Fitting an antibody Fv to a DUF4031 domain protein

The chemical problem at this site was how to cover hydrophobic side chains while also satisfying the charges and exposed backbone between them, across a surface of helices, strands and loops. The target was a DUF4031 domain-containing protein from Propionibacteriales, and the binder was an antibody Fv. All structures and changes in binding described here were predicted computationally, and none was confirmed by measurement.

Target sequence: MTVYVDDYRTEARVGHLTARWSHLMADSVAELVAFAGRLGLQPAWLQDKPGGVHFDVTDPTRTEAIRLGAVPIRCRSEEWRRVVDEARQQHSGPRRPRRYPVEPG

Starting Fv: VH: QVQLKESGPGLVAPSQSLSITCTVSGFPLSVFDISWIRQPPGKGLEWLGVIRADGKKHYNSAFLSRLSISKDNSKSQVFLKMNSLQTDDTAIYYCVRSYNAIHDVWGAGTTVTVSS VL: DVLMTQTPLSLPVSLGDQASISCRSSQSLVDIFGDNWLEWYLQKPGQSPQLLIYKASNRESGVPDRFSGSGSGTDFTLKINRVEAEDLGLYYCFQTFELPLTFGGGTKLEIK

A model of the two together, with the target as the first chain:
Amino acid sequence: MTVYVDDYRTEARVGHLTARWSHLMADSVAELVAFAGRLGLQPAWLQDKPGGVHFDVTDPTRTEAIRLGAVPIRCRSEEWRRVVDEARQQHSGPRRPRRYPVEPG
Amino acid sequence: QVQLKESGPGLVAPSQSLSITCTVSGFPLSVFDISWIRQPPGKGLEWLGVIRADGKKHYNSAFLSRLSISKDNSKSQVFLKMNSLQTDDTAIYYCVRSYNAIHDVWGAGTTVTVSS
Amino acid sequence: DVLMTQTPLSLPVSLGDQASISCRSSQSLVDIFGDNWLEWYLQKPGQSPQLLIYKASNRESGVPDRFSGSGSGTDFTLKINRVEAEDLGLYYCFQTFELPLTFGGGTKLEIK
């Protein structure tokens, strides 16, 4: 019953914003959505993608998520791979080849 | 529930300064960006600027020398200051939250009238 | 600055009609991921604007499915399938891709 935030922190442009972006993931979609609500994020902003179900978070949002109890995880660690595998299993559509859950937006 | 509420002076004399406070609730200013947008009477919408979650600011160049945006995350307040007001600065002033460049919730707005 | 041109300026309708509003940008609003950074708003009389559509085609939560957004790049359309009285007001498109953020001039949806 845990929420995780990775350290992807990759610079990308989303609309007019240029920021560093990471992924908020959880052991279940319901837990992820409930936690994202504590950050002020809307359920509709959930990214239900073959690469893994997540919310895209900026560095400030990542910091707030950790303060609220999200577990920071390192990209490409064994822990991260387990969390991403769980997030991919939550996807409601056709599965695609394994990749890091990515792109803001 | 998410709310934004603007509080401003109502009536301001020409050449004076405008100060508006946006008080937010139901979401953290450490996560969301806040834009200021105005609407002159009978006219369209005009973006003034933004203060981002991390404190970075961007201003519309039409207002750059007159405009200042600041915030206090602990008080859930965002501040707009505009100097050297003229009558064509008469408008409804809105604060608007955004995340991932999506502007989903607006304040009710506060009317500022610039008149001698 | 990105110029946003809305047409028509005024759109008189009967209740139950289909309505279509056009928004054209002076430069492309599509990013490298294929997302179009255009929003549609309705401002009902005496109210602040409310978000209808984000990223050109996504309905905001609570927005009826009679509203749909389409288009890509520089040409965008908002359609209302069967206009209801609560849909009357001012419609704005809004680009959120380039600073400064800019609005279209507005379209007044009104009864014939």
């Amino acid at each position: 019953m845990t929420v995780y935030v990775d350290d992807y922190r990759t610079e990308a442009r989303v609309g007019h914003l240029t920021a560093r972006w990471s992924h908020l993931m959880a052991d279940s979609v319901a837990e992820l959505v409930a936690f994202a609500g504590r950050l002020g994020l809307q359920p509709a902003w959930l990214q239900d993608k073959p690469g893994g179900v997540h919310f895209d978070v900026t560095d400030p949002t990542r910091t707030e998520a950790i303060r609220l109890g999200a577990v920071p995880i390192r990209c490409r660690s064994e822990e991260w791979r387990r969390v991403v595998d769980e997030a991919r299993q939550q996807h409601s559509g056709p599965r695609r080849p394994r990749r890091y859950p990515v792109e803001p937006g | 529930q998410v709310q934004l509420k603007e509080s401003g002076p109502g009536l301001v004399a020409p050449s004076q300064s405008l100060s508006i406070t946006c008080t937010v609730s139901g979401f953290p200013l450490s996560v969301f960006d806040i834009s200021w947008i105005r609407q002159p009477p009978g006219k369209g919408l005009e973006w003034l600027g933004v203060i981002r979650a991390d404190g970075k600011k961007h201003y519309n160049s039409a207002f750059l020398s007159r405009l200042s945006i600041s915030k206090d995350n602990s008080k859930s307040q965002v501040f707009l200051k505009m100097n050297s007001l003229q009558t064509d600065d008469t408008a409804i002033y809105y604060c608007v939250r955004s995340y991932n460049a999506i502007h989903d919730v607006w304040g009710a707005g506060t009317t500022v009238t610039v008149s001698s | 600055d990105v110029l946003m041109t809305q047409t028509p300026l005024s759109l008189p309708v009967s209740l139950g009609d289909q309505a279509s509003i056009s928004c054209r940008s002076s430069q492309s609003l599509v990013d490298i991921f294929g997302d179009n950074w255009l929003e549609w708003y309705l401002q009902k009389p005496g109210q602040s604007p409310q978000l209808l559509i984000y990223k050109a085609s996504n309905r905001e939560s609570g927005v009826p499915d009679r509203f749909s957004g389409s288009g890509s790049g520089t040409d965008f359309t908002l359609k209302i399938n069967r206009v209801e009285a609560e849909d009357l007001g001012l419609y704005y498109c809004f680009q959120t891709f380039e600073l400064p953020l800019t609005f279209g001039g507005g379209t007044k949806l009104e009864i014939k």

Binder residues are marked HC (heavy chain) or LC (light chain), and unmarked residues belong to the target. Numbering runs sequentially along each chain and follows no antibody scheme. Each variant was built on the best design so far, called the parent, and compared with it.

1. The first variant combined HC V31I in CDR-H1 with HC N100Y in CDR-H3. The valine had rested against T61 and E64, and the asparagine against W21. Swapped into the parent, the pair boosted predicted binding and was carried forward. HC I31 also reached L39, while HC Y100 lay against W21, W45 and D56 and hydrogen bonded to the D56 backbone. Its neighbor HC Y99 shifted its own hydrogen bond from that backbone to the backbone of T58. Both larger side chains plausibly filled spare room, but this variant could not divide the credit.

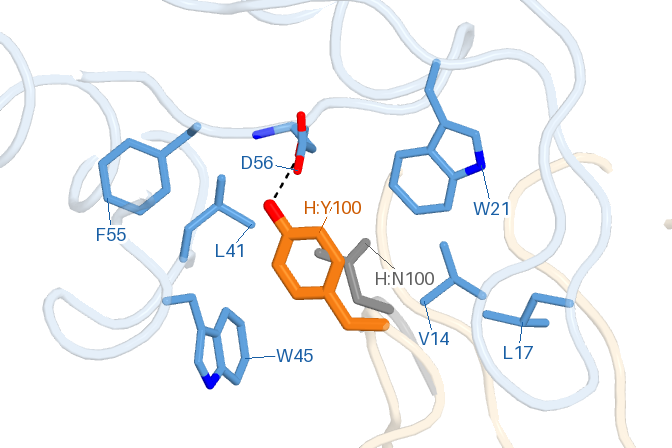
HC N100Y near W21, W45 and D56, with the old side chain in gray, the new one in orange and target residues in blue. Throughout, dashed lines are the polar contacts of just the one model drawn; only those that persist from model to model count as bonds in the text.

2. Next came HC Y99R with LC F97P in CDR-L3. The tyrosine had packed against L41 and W45 and hydrogen bonded to T61 and the T58 backbone. The phenylalanine had covered R13 and G15, its backbone bonding to R13. Together the swaps badly hurt predicted binding, and no reliable pose emerged. A charge beside hydrophobic residues or a proline constraining the loop could each have been responsible.

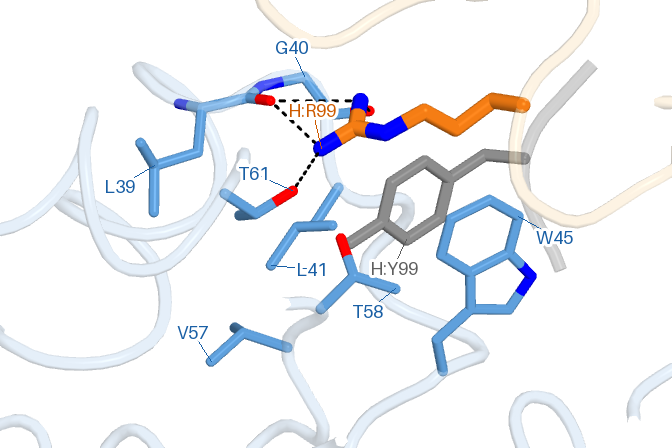
HC Y99R with L41, W45, T58 and T61.

3. LC F33H changed a CDR-L1 ring that had lain along R99, Y100 and P101 in the target's C-terminal tail, with a backbone hydrogen bond to R99. The swap was expected to weaken the complex. Histidine touched E103 instead, and HC A101 lost L17. The smaller, more polar ring probably suited that stretch of tail less well.

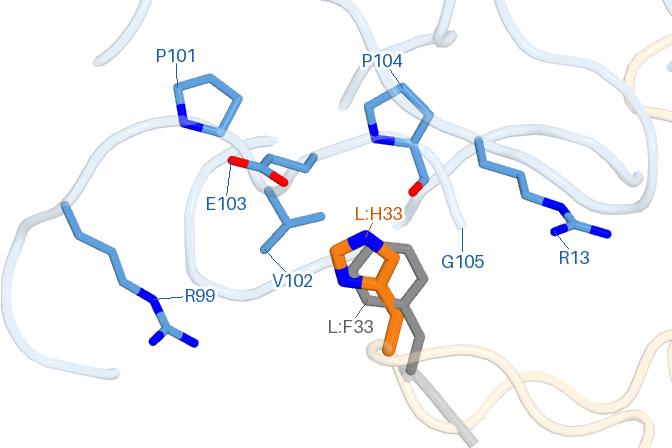
LC F33H with R99, P101 and E103.

4. LC F33Y added a hydroxyl to the same tail-facing ring. It strongly disfavored binding in the prediction, leaving no trustworthy pose. Taken with the histidine result, this suggested a preference for a wholly nonpolar ring, though it did not explain why tyrosine cost so much more.

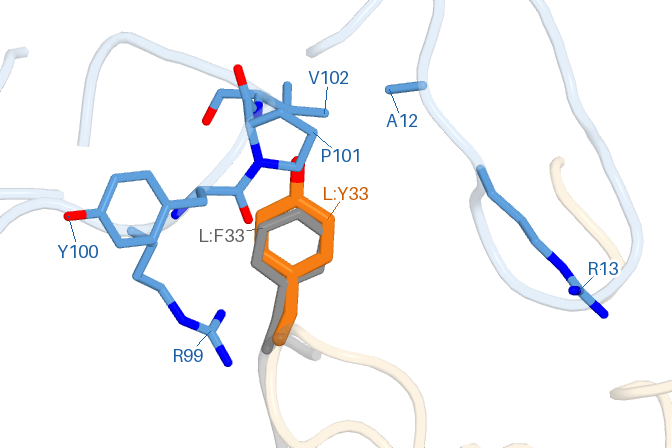
LC F33Y laid onto the parent's pose, with R99, Y100 and P101.

5. LC I32V shortened the adjacent CDR-L1 residue, which had no consistent contact with the target. In the parent background, the swap severely impaired predicted binding, and the Fv could not be placed with confidence. The contacts offered no explanation, although the isoleucine may have supported the loop's shape.

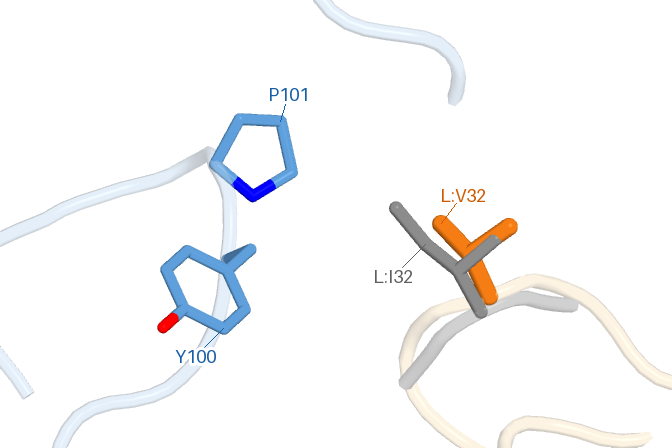
LC I32V laid onto the parent's pose, near Y100 and P101.

6. Then there was LC W37L, replacing a CDR-L1 tryptophan that had covered V14 and G15. It hurt modelled binding greatly. Leucine kept V14 but lost G15, and LC F33 picked up A12 and V14. Farther off, HC R52 lost its hydrogen bond to the T18 backbone and HC Y100 left W45. Glycine exposes a flat piece of backbone, which a broad indole probably covered better than a branched side chain could.

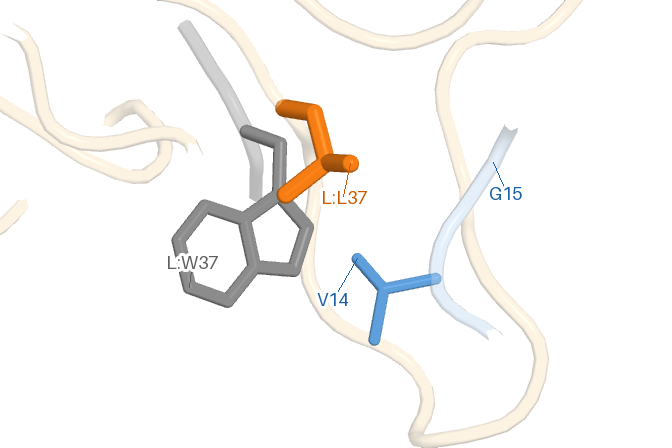
LC W37L with V14 and G15.

7. HC Y99F removed the hydroxyl from the tyrosine that had sat against L41 and W45 and bonded to T58 and T61. The complex was predicted to be far weaker, with no dependable pose. Since the ring remained, the likely cause was the loss of the hydroxyl's hydrogen bonding. Arginine may likewise have been unable to supply this combination of ring and polar tip.

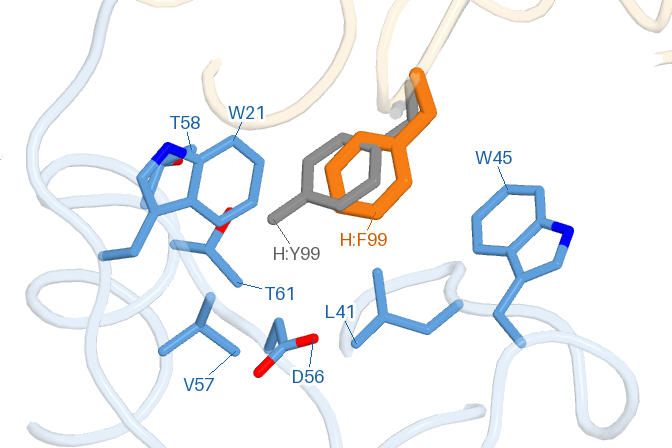
HC Y99F with L41, W45, T58 and T61.

8. HC F32W enlarged a CDR-H1 ring that had rested on G40 and W45. It was heavily disfavored in the binding prediction. Tryptophan kept those partners, added L41 and hydrogen bonded to the L39 backbone, but HC Y100 lost W45, HC A101 lost L17 and LC F33 lost P101. The extra bulk seemed to gain local contacts by unsettling the wider fit.

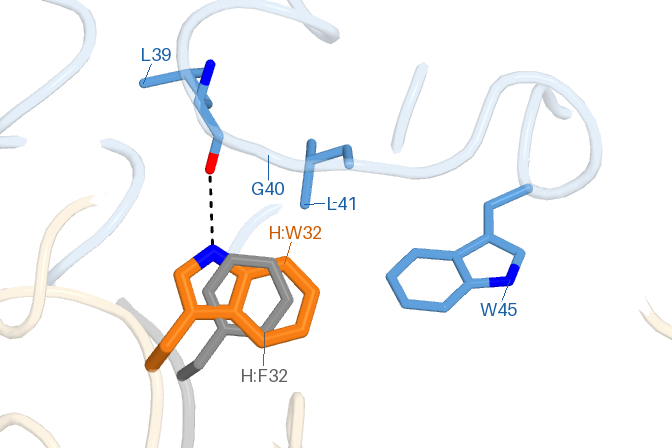
HC F32W with L39, G40, L41 and W45.

9. HC Y100K replaced the tyrosine that had spanned W21, W45 and D56 and bonded to the D56 backbone. Placed in the parent, it impaired computed binding. Lysine formed a salt bridge with D56 and touched V14 and W21, but gave up W45 and the backbone bond. Charge pairing apparently did not make up for an aromatic ring lying against both tryptophans.

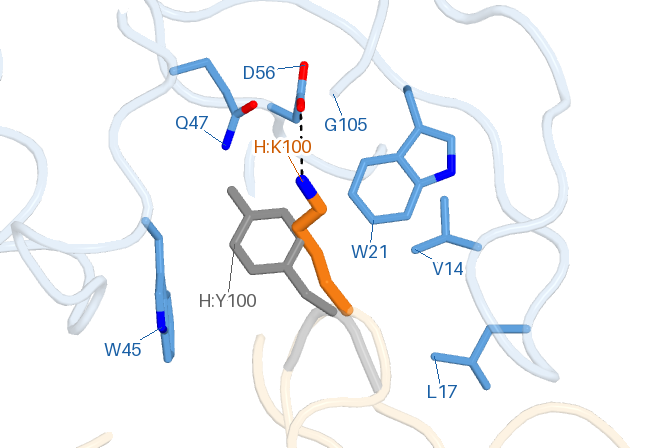
HC Y100K with V14, W21, W45 and D56.

10. The next swap was HC R97Y, at the base of CDR-H3, where arginine had only grazed G40, Q42 and W45. It did great harm to predicted binding. Tyrosine hydrogen bonded to Q42, but HC D104 lost W45, HC A101 lost L17 and HC R52 lost its bond to T18. The arginine may have mattered mainly by organizing the loop.

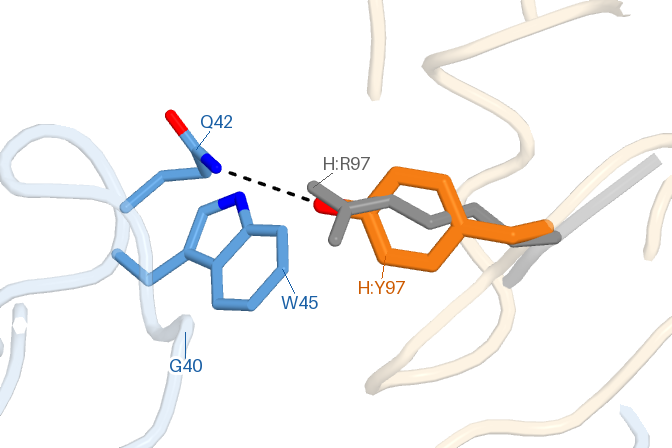
HC R97Y with G40, Q42 and W45.

11. LC D35N neutralized a CDR-L1 aspartate that had been in marginal contact with R99. It was expected to strengthen the complex, and the variant became the parent. Asparagine made no lasting target contact, while HC A101 lost L17 and LC F33 lost P101, so the contacts did not account for the gain. Removing a poorly paired charge was one possible reason.

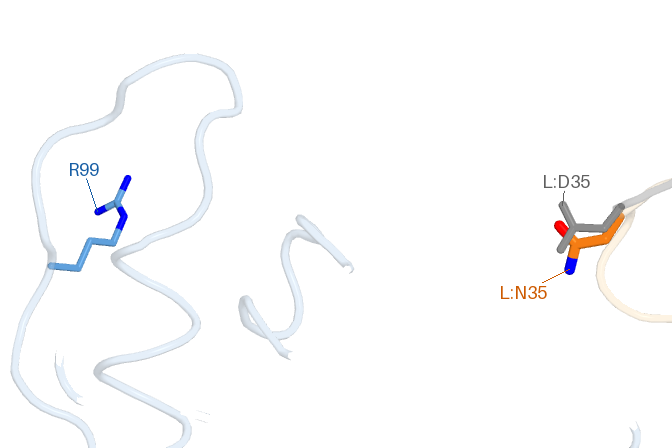
LC D35N near R99.

12. HC P28L replaced a CDR-H1 proline that by then only brushed L39. The swap favored predicted binding and was kept. Leucine packed against E64, although HC F32 lost L41 and HC R97 lost a hydrogen bond to the G40 backbone. Its longer reach toward the helix, or a backbone freed from proline's constraint, may have outweighed those losses.

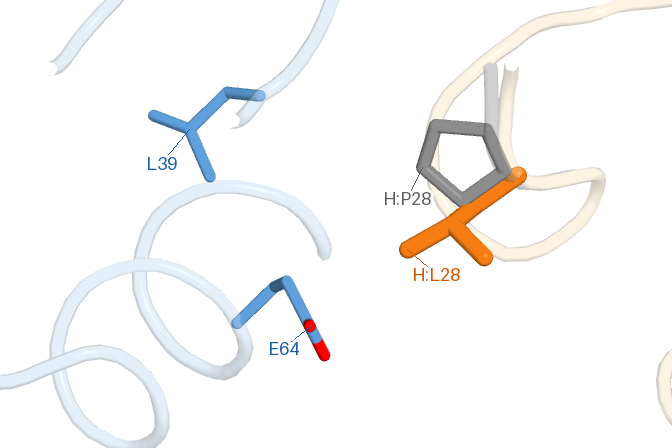
HC P28L with L39 and E64.

13. HC D54L in CDR-H2 was paired with LC F97Y. The aspartate had scarcely reached P60, and the phenylalanine had lain over R13 and G15. Introduced into the parent, the pair sharply reduced predicted binding and gave no credible pose. Neither swap was tried alone, so the loss could not be assigned to the missing charge or the added hydroxyl.

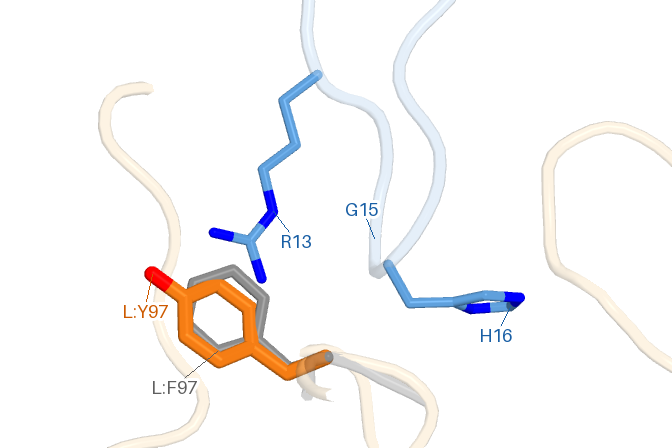
LC F97Y laid onto the parent's pose, with R13, G15 and H16.

14. With LC T96V, a methyl replaced a hydroxyl in CDR-L3. The threonine's backbone had hydrogen bonded to H16, including its main chain. Modelled binding suffered badly. Valine held no stable target contact, and despite new heavy-chain contacts elsewhere, HC I31 lost L39, HC A53 lost P60 and HC Y100 lost W45. As the two residues are nearly the same shape, side-chain polarity may have kept this backbone aligned with H16.

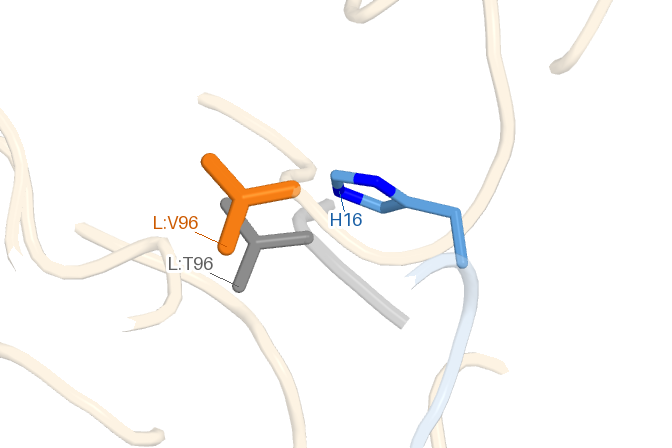
LC T96V beside H16.

15. LC F97N, made alone, exchanged the ring over R13 and G15 for a small amide. A much weaker complex was predicted. The backbone hydrogen bond to R13 survived, but the packing on R13 and G15 disappeared. This pointed to the ring's flat surface as an important contribution.

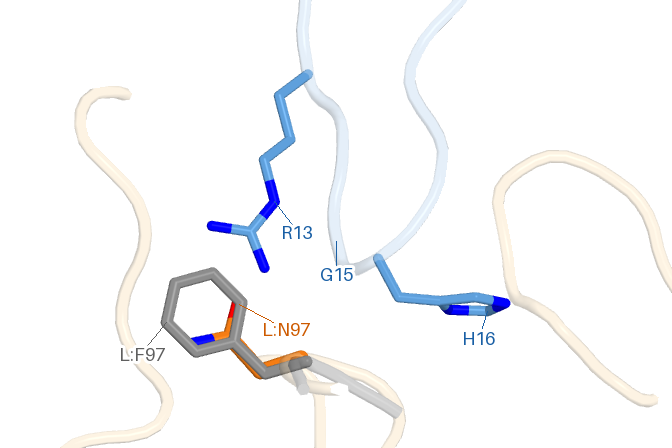
LC F97N with R13, G15 and H16.

16. HC Y100N restored the starting residue in place of the tyrosine against W21, W45 and D56. The reversal strongly disfavored predicted binding. Asparagine kept only W21, and new contacts from HC Y99 to T61 and LC Y54 to W45 evidently did not compensate. This isolated the value of HC Y100, probably its reach and aromatic surface, while that of HC I31 remained untested.

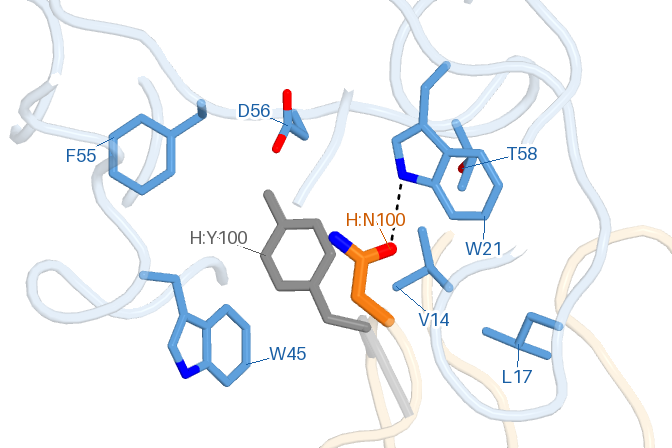
HC Y100N with W21, W45 and D56.

17. LC T96N returned to the threonine whose backbone had bonded to H16. Swapped into the parent, it left predicted binding about the same, and the parent was retained. Asparagine preserved the hydrogen bonding that valine had lost, supporting the inference that this position needed a small polar side chain.

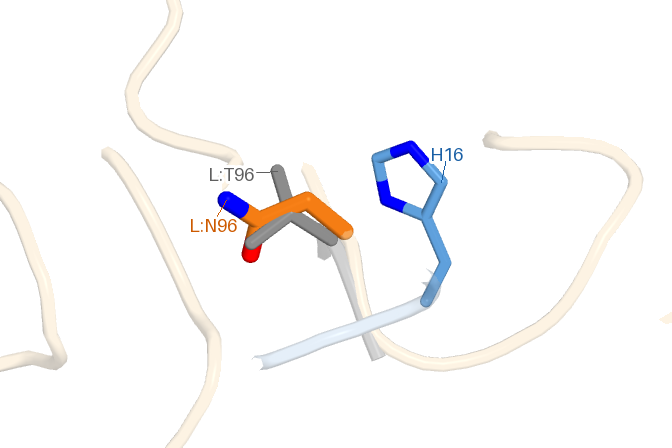
LC T96N beside H16.

The best design was the twelfth variant, carrying HC P28L, HC V31I, HC N100Y and LC D35N. It was predicted to bind far better than the starting Fv, with a confidently modelled interface.

Final Fv: VH: QVQLKESGPGLVAPSQSLSITCTVSGFLLSIFDISWIRQPPGKGLEWLGVIRADGKKHYNSAFLSRLSISKDNSKSQVFLKMNSLQTDDTAIYYCVRSYYAIHDVWGAGTTVTVSS VL: DVLMTQTPLSLPVSLGDQASISCRSSQSLVDIFGNNWLEWYLQKPGQSPQLLIYKASNRESGVPDRFSGSGSGTDFTLKINRVEAEDLGLYYCFQTFELPLTFGGGTKLEIK

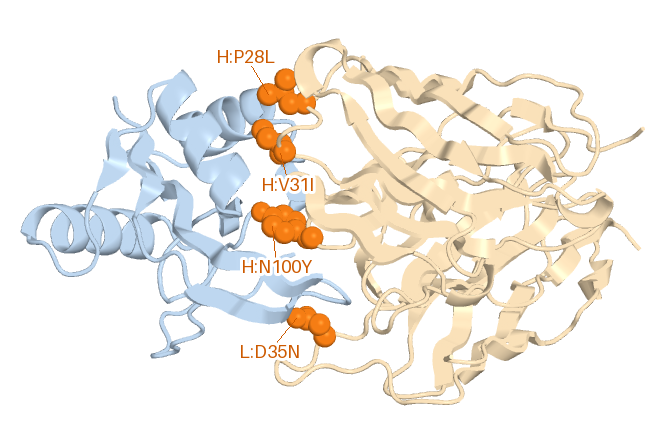
The whole final complex, with the target in pale blue, the binder in pale orange and side chains that differ from the start as orange spheres.

The predictions favored aromatic side chains closely matched to their sites. Around W21, L41 and W45, these were tyrosines at HC 99 and HC 100, combining packing with hydrogen bonds to T58, T61 and D56, and phenylalanine at HC 32. Over R13, V14 and G15, they were LC W37 and LC F97, with a small polar residue at LC 96 bonding through its backbone to H16. Aliphatic HC L28 and HC I31 suited the helical edge around E64, and neutral asparagine was preferred to aspartate at LC 35. HC R52 bonding to T18, HC D104 and LC E60 to Q42, and LC E98 pairing with R13 persisted but were never varied.

The predictions argued against shrinking the central aromatics, enlarging HC F32, adding polarity to LC F33, or removing it from HC Y99 or LC T96. They also favored keeping LC I32 and HC R97, despite their slight or absent target contacts. A new salt bridge or hydrogen bond was a poor trade when it cost the packing on W45.